Researcher: A methionine sits among the acidic residues of the last helix in our target, ribonuclease Z from Robertkochia. The starting design is a 69-residue helical minibinder.

Target sequence: MIIDSNESTTLITQESISLPTFRERLTEAYSKFKNDNIIVNLLAFTGISAGDLMELHELAMDHLNSGKSFVIVNDSVNYDEVNNDLVVVPTVKEAYDLIEMDEIARDLDA

Starting binder sequence: RLRREYFREKFRKIFITVSKRVKDPKKLEKLESKFNNLDDYFDNNPDMSFQEILKIIISFLKELKALLQ

Folding the sequences together gives this model.
């Protein structure tokens, strides 16, 4: 798990391991970036199912409810099958763009 | 497809919320016209990539933020 924090956004890049193991590692490290927008780069995960991504659902919802973005990056999952609560985009660049949109929206609501 | 509609709905909600805070009627009319033109543009370009849509939306929101500052 590679953690790269820049201002208010933390990019987490994970090589292919089990999603339950990844969730455990993410939970253990969470205090380090709990106040940041989070991008979880899972491009190394090929053949992953939408059901597999549900392993991250609780953490993603808790983070979103705290007023920060949680964006998953993967380009092999079937997007039509992904739970509507999860935000999955195909590239890291689109994840940063979406976070920029979310940040502007939050600033406008303030 | 679902991604495209998700971000268009999010964009529409942001615009509605923020437009209520614009006091100058002439500025509001210009913003509403520009928003409607973008919404029509997205409808008329169904092959537009997700990234292209996001860039256009972000550009508009930055303009809106600058106007309210």
């Amino acid at each position: 798990m590679i953690i790269d924090s820049n201002e208010s956004t933390t990019l987490i890049t994970q090589e292919s391991i089990s999603l339950p193991t990844f969730r455990e590692r993410l939970t253990e490290a969470y205090s380090k970036f709990k106040n940041d927008n989070i991008i979880v780069n899972l491009l190394a995960f090929t053949g992953i199912s939408a059901g597999d991504l549900m392993e991250l659902h609780e953490l993603a919802m808790d983070h979103l409810n705290s007023g920060k973005s949680f964006v998953i990056v993967n380009d092999s999952v079937n997007y039509d099958e992904v739970n509507n609560d999860l935000v999955v985009v195909p590239t890291v660049k689109e994840a940063y763009d979406l976070i920029e949109m979310d940040e502007i929206a939050r600033d406008l609501d303030a | 497809r679902l991604r495209r509609e998700y971000f268009r709905e999010k964009f529409r909600k942001i615009f509605i919320t923020v437009s209520k805070r614009v006091k100058d009627p002439k500025k509001l009319e210009k913003l509403e016209s520009k928003f409607n033109n973008l919404d029509d543009y997205f409808d008329n370009n169904p092959d537009m990539s997700f990234q292209e849509i996001l860039k256009i939306i972000i550009s508009f929101l930055k303009e809106l933020k600058a106007l309210l500052q």

How do they fit together?

Modeller: Every structure and binding outcome here is a computed prediction, not a measurement. That methionine is the target's M101, and the binder's first and third helices meet over it with K10, I57 and L61. Binder F7, I14 and V18 cover target L98, A105 and L108, respectively. Along the edges, binder K10, K62 and K65 form salt bridges with target D102, E100 and D107.

Researcher: Is the candidate with R21->V, Q51->N, L64->E and K65->H worth pursuing for binding?

Modeller: No, it is predicted to bind worse. In the starting design, R21 hydrogen-bonds to the backbone of target L108, Q51 meets E94, L64 grazes L108 and K65 pairs with D107. The candidate has no reliable pose, so its contacts are unknown. Losing positive side chains and adding a negative one near an acidic surface could hurt, but no single swap can be blamed.

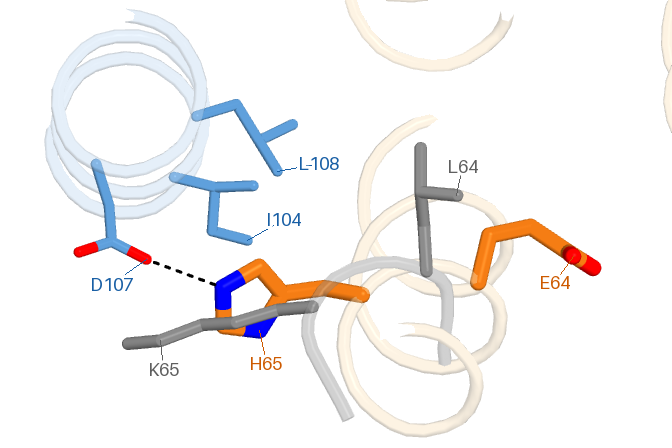
K65->H and L64->E near target I104, D107 and L108, with old side chains in gray, new ones in orange and target residues in blue. In every panel, a dashed line is a polar contact in that particular model; some don't hold up in repeat predictions, and the text doesn't count them.

Researcher: Quick sanity check on I14->T: gain, loss, or wash?

Modeller: A predicted wash. Threonine rests against target A105 as isoleucine does, and binder Y6 picks up target V87. This spot on the first helix seems to accept a smaller, more polar branched side chain. The starting sequence remains the working design.

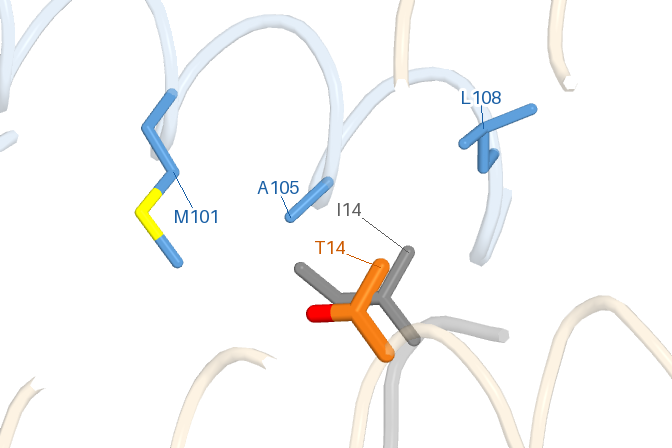
I14->T beside target M101, A105 and L108.

Researcher: Does binding survive L2->K, R3->M, K55->Q and K65->Q intact?

Modeller: Yes, and it is predicted to improve, so this becomes the working design. Binder L2 and R3 only brush the target. K2 now lies against D80 and hydrogen-bonds to N84 and the V82 backbone, while M3 nestles against Y79 and V88. On the third helix, Q55 replaces a lysine near the target's like-charged K93 and hydrogen-bonds to D97. Q65 trades the D107 salt bridge for a hydrogen bond and still touches L108.

Binder Y6 also reaches V87, and V89 changes partners from binder F50 to F7. Better anchoring of the binder's N-terminus may help, but the swaps share the credit.

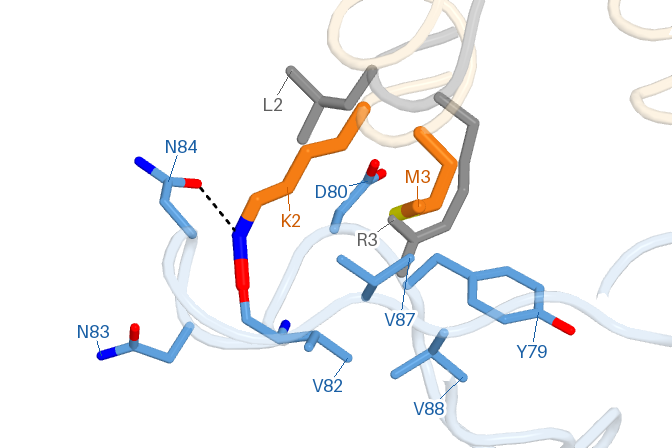
R3->M and L2->K near target Y79, D80, V82, N84 and V88.

Researcher: Is the variant with K2->R and I58->V predicted to be the better binder here?

Modeller: No, predicted worse, with no dependable pose, so neither swap stays. Arginine keeps the charge of K2, but its broad tip may not fit the same loop. Valine shortens I58, which spans target D97, E100 and M101, and could leave a gap. Either might be responsible.

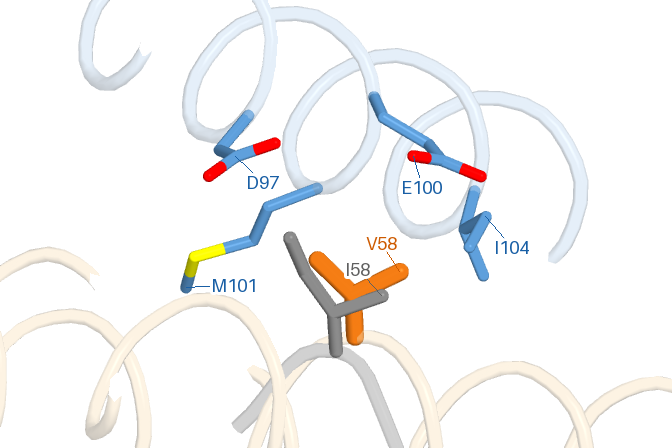
I58->V beside target D97, E100, M101 and I104.

Researcher: Is binding preserved, improved, or reduced following N36->E?

Modeller: Preserved, in the prediction. This position is on the binder's second helix, where neither asparagine nor glutamate makes lasting contact with the target. The added charge is probably too remote to matter, and the working design is unchanged.

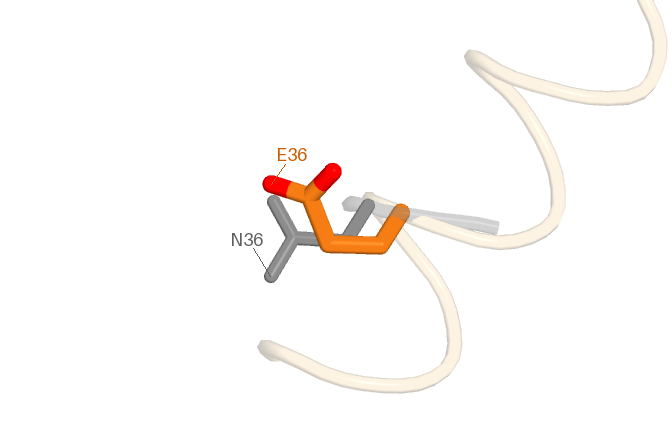
N36->E, with no target residue close enough to be drawn.

Researcher: Is binding lower or higher after R21->K?

Modeller: Neither; it is computed to be essentially the same. Arginine donates a hydrogen bond to the backbone of target L108, and lysine reaches the backbones of both L108 and D109. The end of a helix exposes carbonyl oxygens, which either positive side chain can satisfy. R21 stays in the working design.

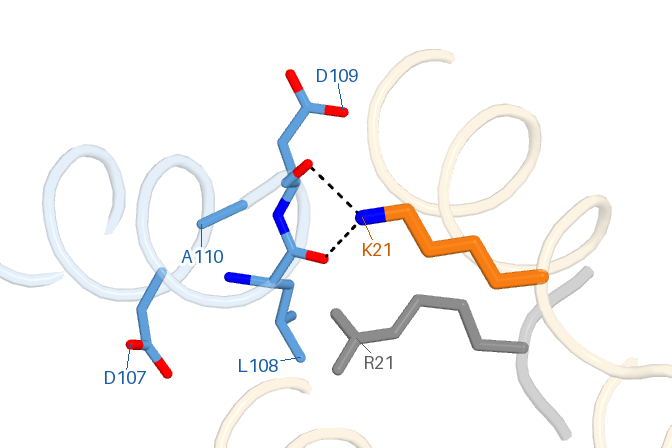
R21->K near target D107, L108, D109 and A110.

Researcher: Is the K62->V candidate worth pursuing for binding?

Modeller: No, the prediction is weaker binding, so K62 stays. That lysine forms a salt bridge with target E100 and lies against I104, using both its charged tip and its hydrocarbon stem. Valine has neither the charge nor the reach. That is a likely explanation, though the candidate gives no trustworthy pose to confirm it.

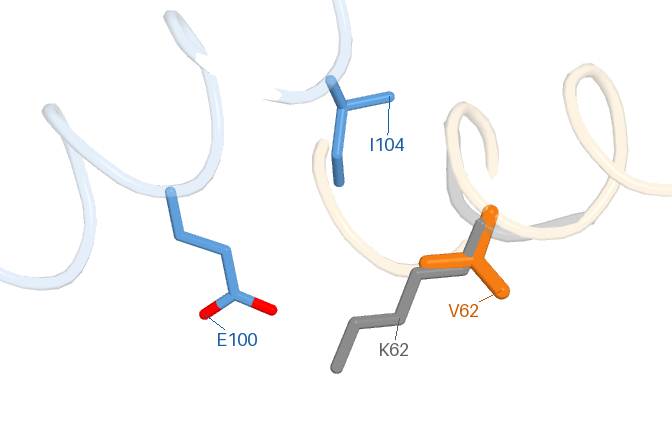
K62->V beside target E100 and I104.

Researcher: Gain, loss, or wash for Q55->S, I57->G, I58->L and L68->Y together?

Modeller: A wash in the model, and not carried forward. S55 loses the hydrogen bond to target D97, and G57 gives up most of the contact with M101. L58 keeps E100 and M101 but leaves D97, while Y68 settles against L108, which leucine only skims.

The binder's first helix changes partners too: F7 and F11 meet M101 and I14 meets L108, while contacts with target V87, V88 and V89 go. New packing may offset the losses, so this does not show that each swap is harmless.

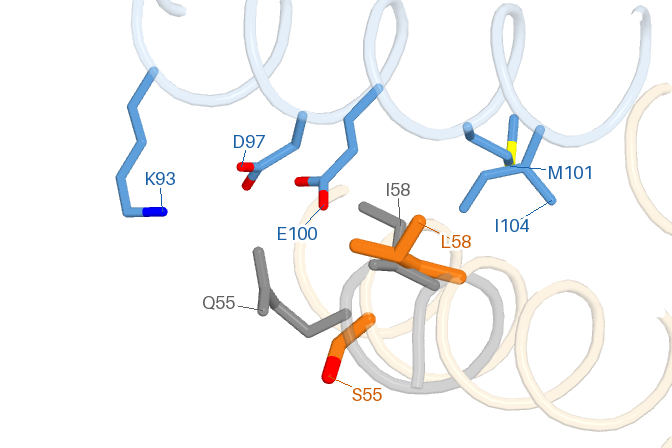
I58->L and Q55->S near target K93, D97, E100 and M101.

Researcher: Does binding survive F7->L intact?

Modeller: Yes, with a predicted improvement, and L7 joins the working design. Phenylalanine presses against target V89 and L98, whereas leucine only lightly touches L98 and M101. Elsewhere, binder F50 regains V89 and L54 gains M101, while the K2 contact with D80, the M3 contact with V88 and the F50 contact with P90 drop away.

Leucine's own contacts don't explain the gain. Perhaps the smaller side chain lets the third helix sit better on the hydrophobic patch.

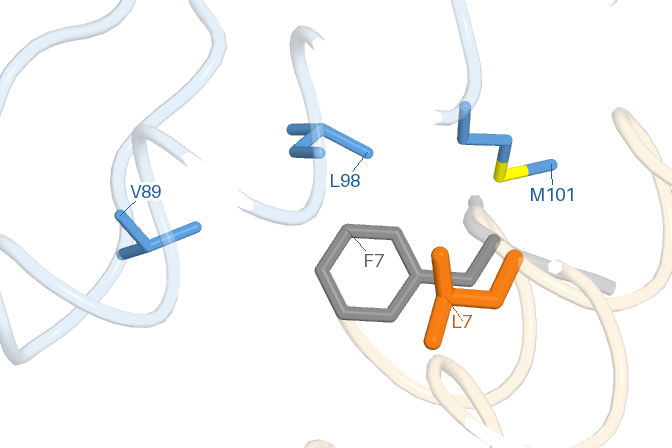
F7->L beside target V89, L98 and M101.

Researcher: Is F50->Y predicted to make the better binder?

Modeller: No, predicted comparable, so F50 stays. Tyrosine keeps the contact with target E94 and adds a hydrogen bond to it, but loses V89. Binder Q51 also bonds to E94, and Q65 touches I104. Exposed hydrogen bonds compete with water, which may be why they bring no net benefit here.

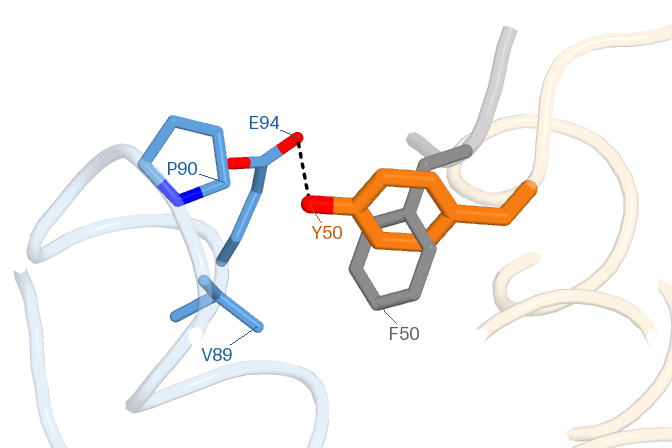
F50->Y near target V89, P90 and E94.

Researcher: Following R21->M, is binding preserved, improved, or reduced?

Modeller: Reduced, the model predicts, and the swap is dropped. Methionine only grazes target L108 and cannot replace arginine's hydrogen bond to its backbone. Binder Q65 also loses its bond to D107. Since lysine is tolerated at 21, length alone seems insufficient: the position appears to need a positive hydrogen-bond donor.

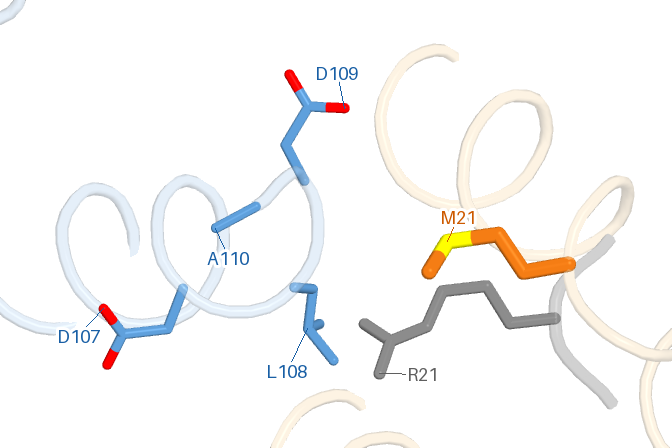
R21->M near target D107, L108, D109 and A110.

Researcher: Is binding lower or higher after T17->A, L54->F, Q65->N and L68->F?

Modeller: Far lower, as predicted, with no credible pose, so the working design stands. Binder T17 and L68 are marginal contacts, near target D109 and L108. L54, however, fits against D97, L98 and M101, where a rigid ring might crowd the interface. Asparagine at 65 might also fall short of glutamine's bond to D107. These are suspects only, because the swaps come together.

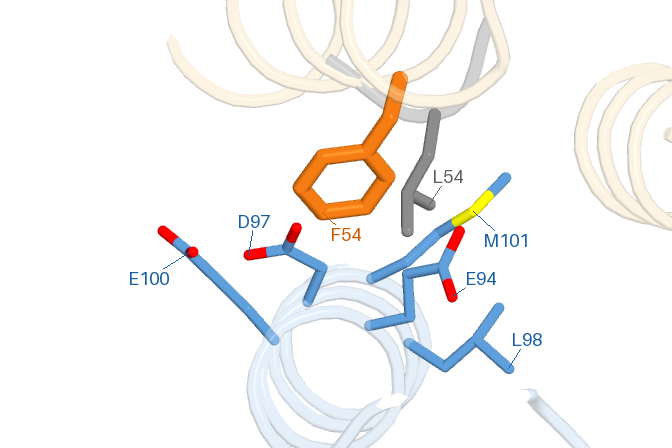
L54->F among target E94, D97, L98 and M101.

Researcher: Is a candidate combining R21->M and L54->P worth pursuing?

Modeller: No, it is expected to bind far worse and is set aside. There is no reliable pose to inspect. R21->M alone gives a smaller loss, which suggests that the proline adds damage. Proline lacks the backbone NH that a helix relies on, and it removes the leucine that covers target D97, L98 and M101.

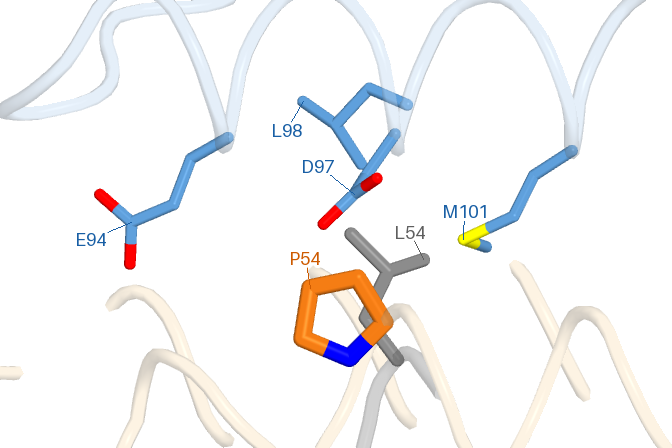
L54->P among target E94, D97, L98 and M101.

Researcher: Quick check on Q55->R: gain, loss, or wash?

Modeller: A computed wash, so Q55 stays. Arginine gives up the hydrogen bond to target D97 and finds no steady partner. Serine at 55 also loses that bond in a candidate with comparable predicted binding, so the bond looks dispensable.

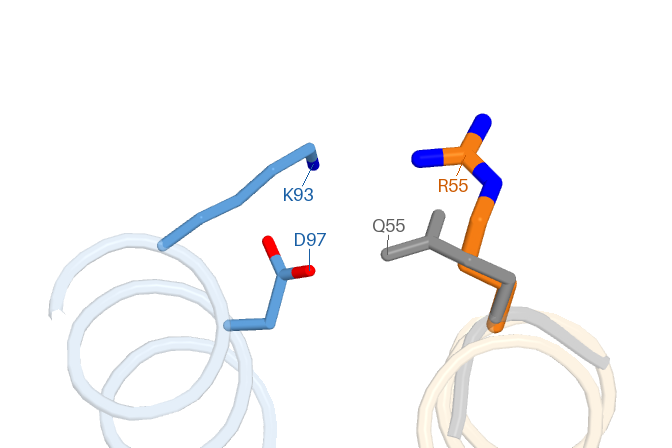
Q55->R near target K93 and D97.

Researcher: Does binding survive Q51->R and Q65->D intact?

Modeller: No, it weakens in the prediction, and neither is kept. Q51 only brushes target K93 and E94 in the working design. Arginine lies against both and forms a salt bridge with D97, but brings its charge close to K93. D65 keeps the L108 contact while losing the hydrogen bond to D107, a fellow acid. Either charge mismatch could outweigh the new salt bridge.

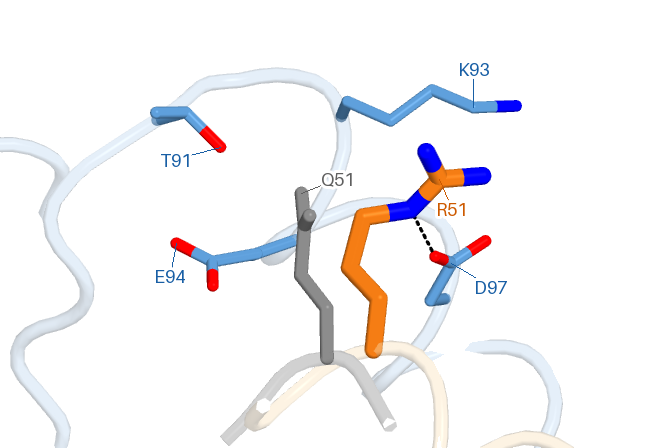
Q51->R near target K93, E94 and D97.

Researcher: Is the candidate with V18->M and F50->L predicted to be the better binder?

Modeller: No, predicted about equal, and the working design holds. M18 covers target L108 as valine does, and L50 keeps V89 and E94 while adding P90. Binder M3 gains V88 and V89, and K10 lies closer against D102, but L54 and I58 lose M101 and K62 loses I104. Both positions seem to accept another hydrophobic side chain, with contacts redistributed.

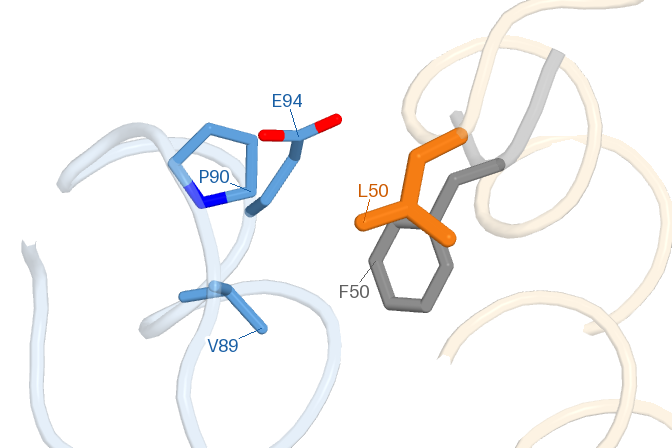
F50->L beside target V89, P90 and E94.

Researcher: Is binding preserved, improved, or reduced with V18->I, F50->L, L61->F and L64->N?

Modeller: Greatly reduced, by prediction, so none carries forward. I18 still touches target L108 and F61 still touches I104. L50 meets P90 and E94 but loses V89, and N64 abandons leucine's contact with L108. Binder L54 shifts from M101 toward E94, K62 loses I104 and Q65 loses its D107 bond, although I14 gains M101 and R21 leans on L108.

F50->L is tolerated alongside V18->M, so suspicion falls more on the other swaps. Bulk at 61 or polarity at 64 might unseat the third helix, but neither is tested alone.

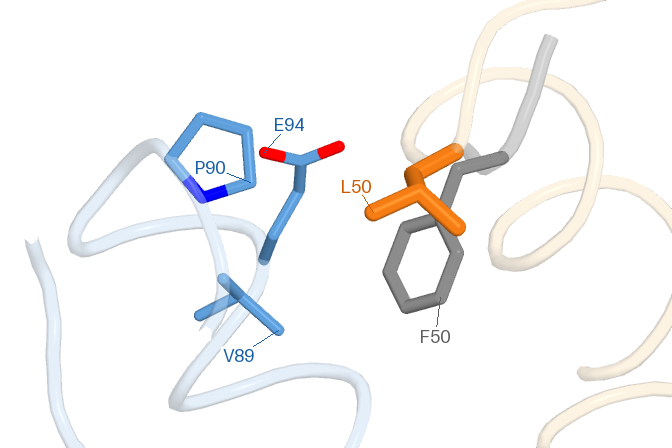
F50->L shown with target V89, P90 and E94.

Researcher: Is binding lower or higher after Y6->K and R21->K?

Modeller: Much higher, in the prediction, and this becomes the working design. Binder Y6 rests against target L98, whereas K6 hydrogen-bonds to the loop backbone at N84 and L86. Nearby, K2 and M3 make contact with D80 and Y79. At the other end of that helix, K21 extends arginine's backbone bonding from L108 to D109 and A110, and forms a salt bridge with D109.

R21->K alone is neutral in an earlier working design, which points toward K6 or the combination. K6 is never tested by itself, though. Plausibly, the lysines secure both ends of the helix.

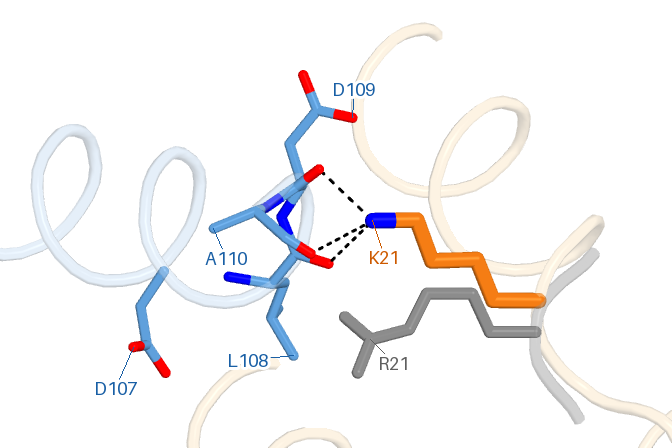
R21->K alongside target D107, L108, D109 and A110.

Researcher: Which design is best overall?

Modeller: That one, with a confidently modelled interface and far better predicted binding than the start. It carries L2->K, R3->M, Y6->K, F7->L, R21->K, K55->Q and K65->Q.

Final binder sequence: RKMREKLREKFRKIFITVSKKVKDPKKLEKLESKFNNLDDYFDNNPDMSFQEILQIIISFLKELQALLQ

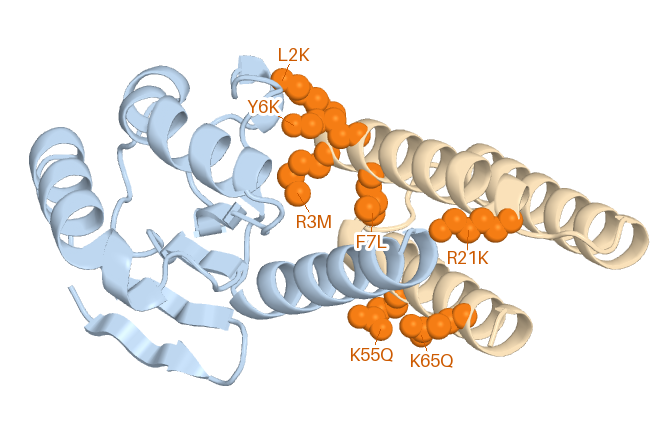
The whole final complex, with the target in pale blue, the binder in pale orange and side chains that differ from the start as orange spheres.

Researcher: So what does this target want from a binder?

Modeller: The predictions favor a hydrophobic center bordered by positive side chains and hydrogen-bond donors. Binder L7, L54, I57 and I58 surround target M101, with leucine preferred to phenylalanine at 7. Binder V18, L61 and L64 cover L108, F50 covers V89, and M3 meets Y79 and V89.

At the border, the predictions favor lysines at binder positions 2 and 6 for the loop around target N84, and a positive donor at 21 for the target's C-terminus. Binder K10 and K62 pair with D102 and E100, and Q65 bonds to D107. Positions 14, 18, 36, 50 and 55 show some latitude.

The clearest things to avoid are nonpolar replacements at 21 and 62. With less certainty, since these swaps come in groups, the predictions also disfavor proline at 54, aromatic bulk at 54 or 61, polar residues at 64 and an acid at 65 facing the target's D107.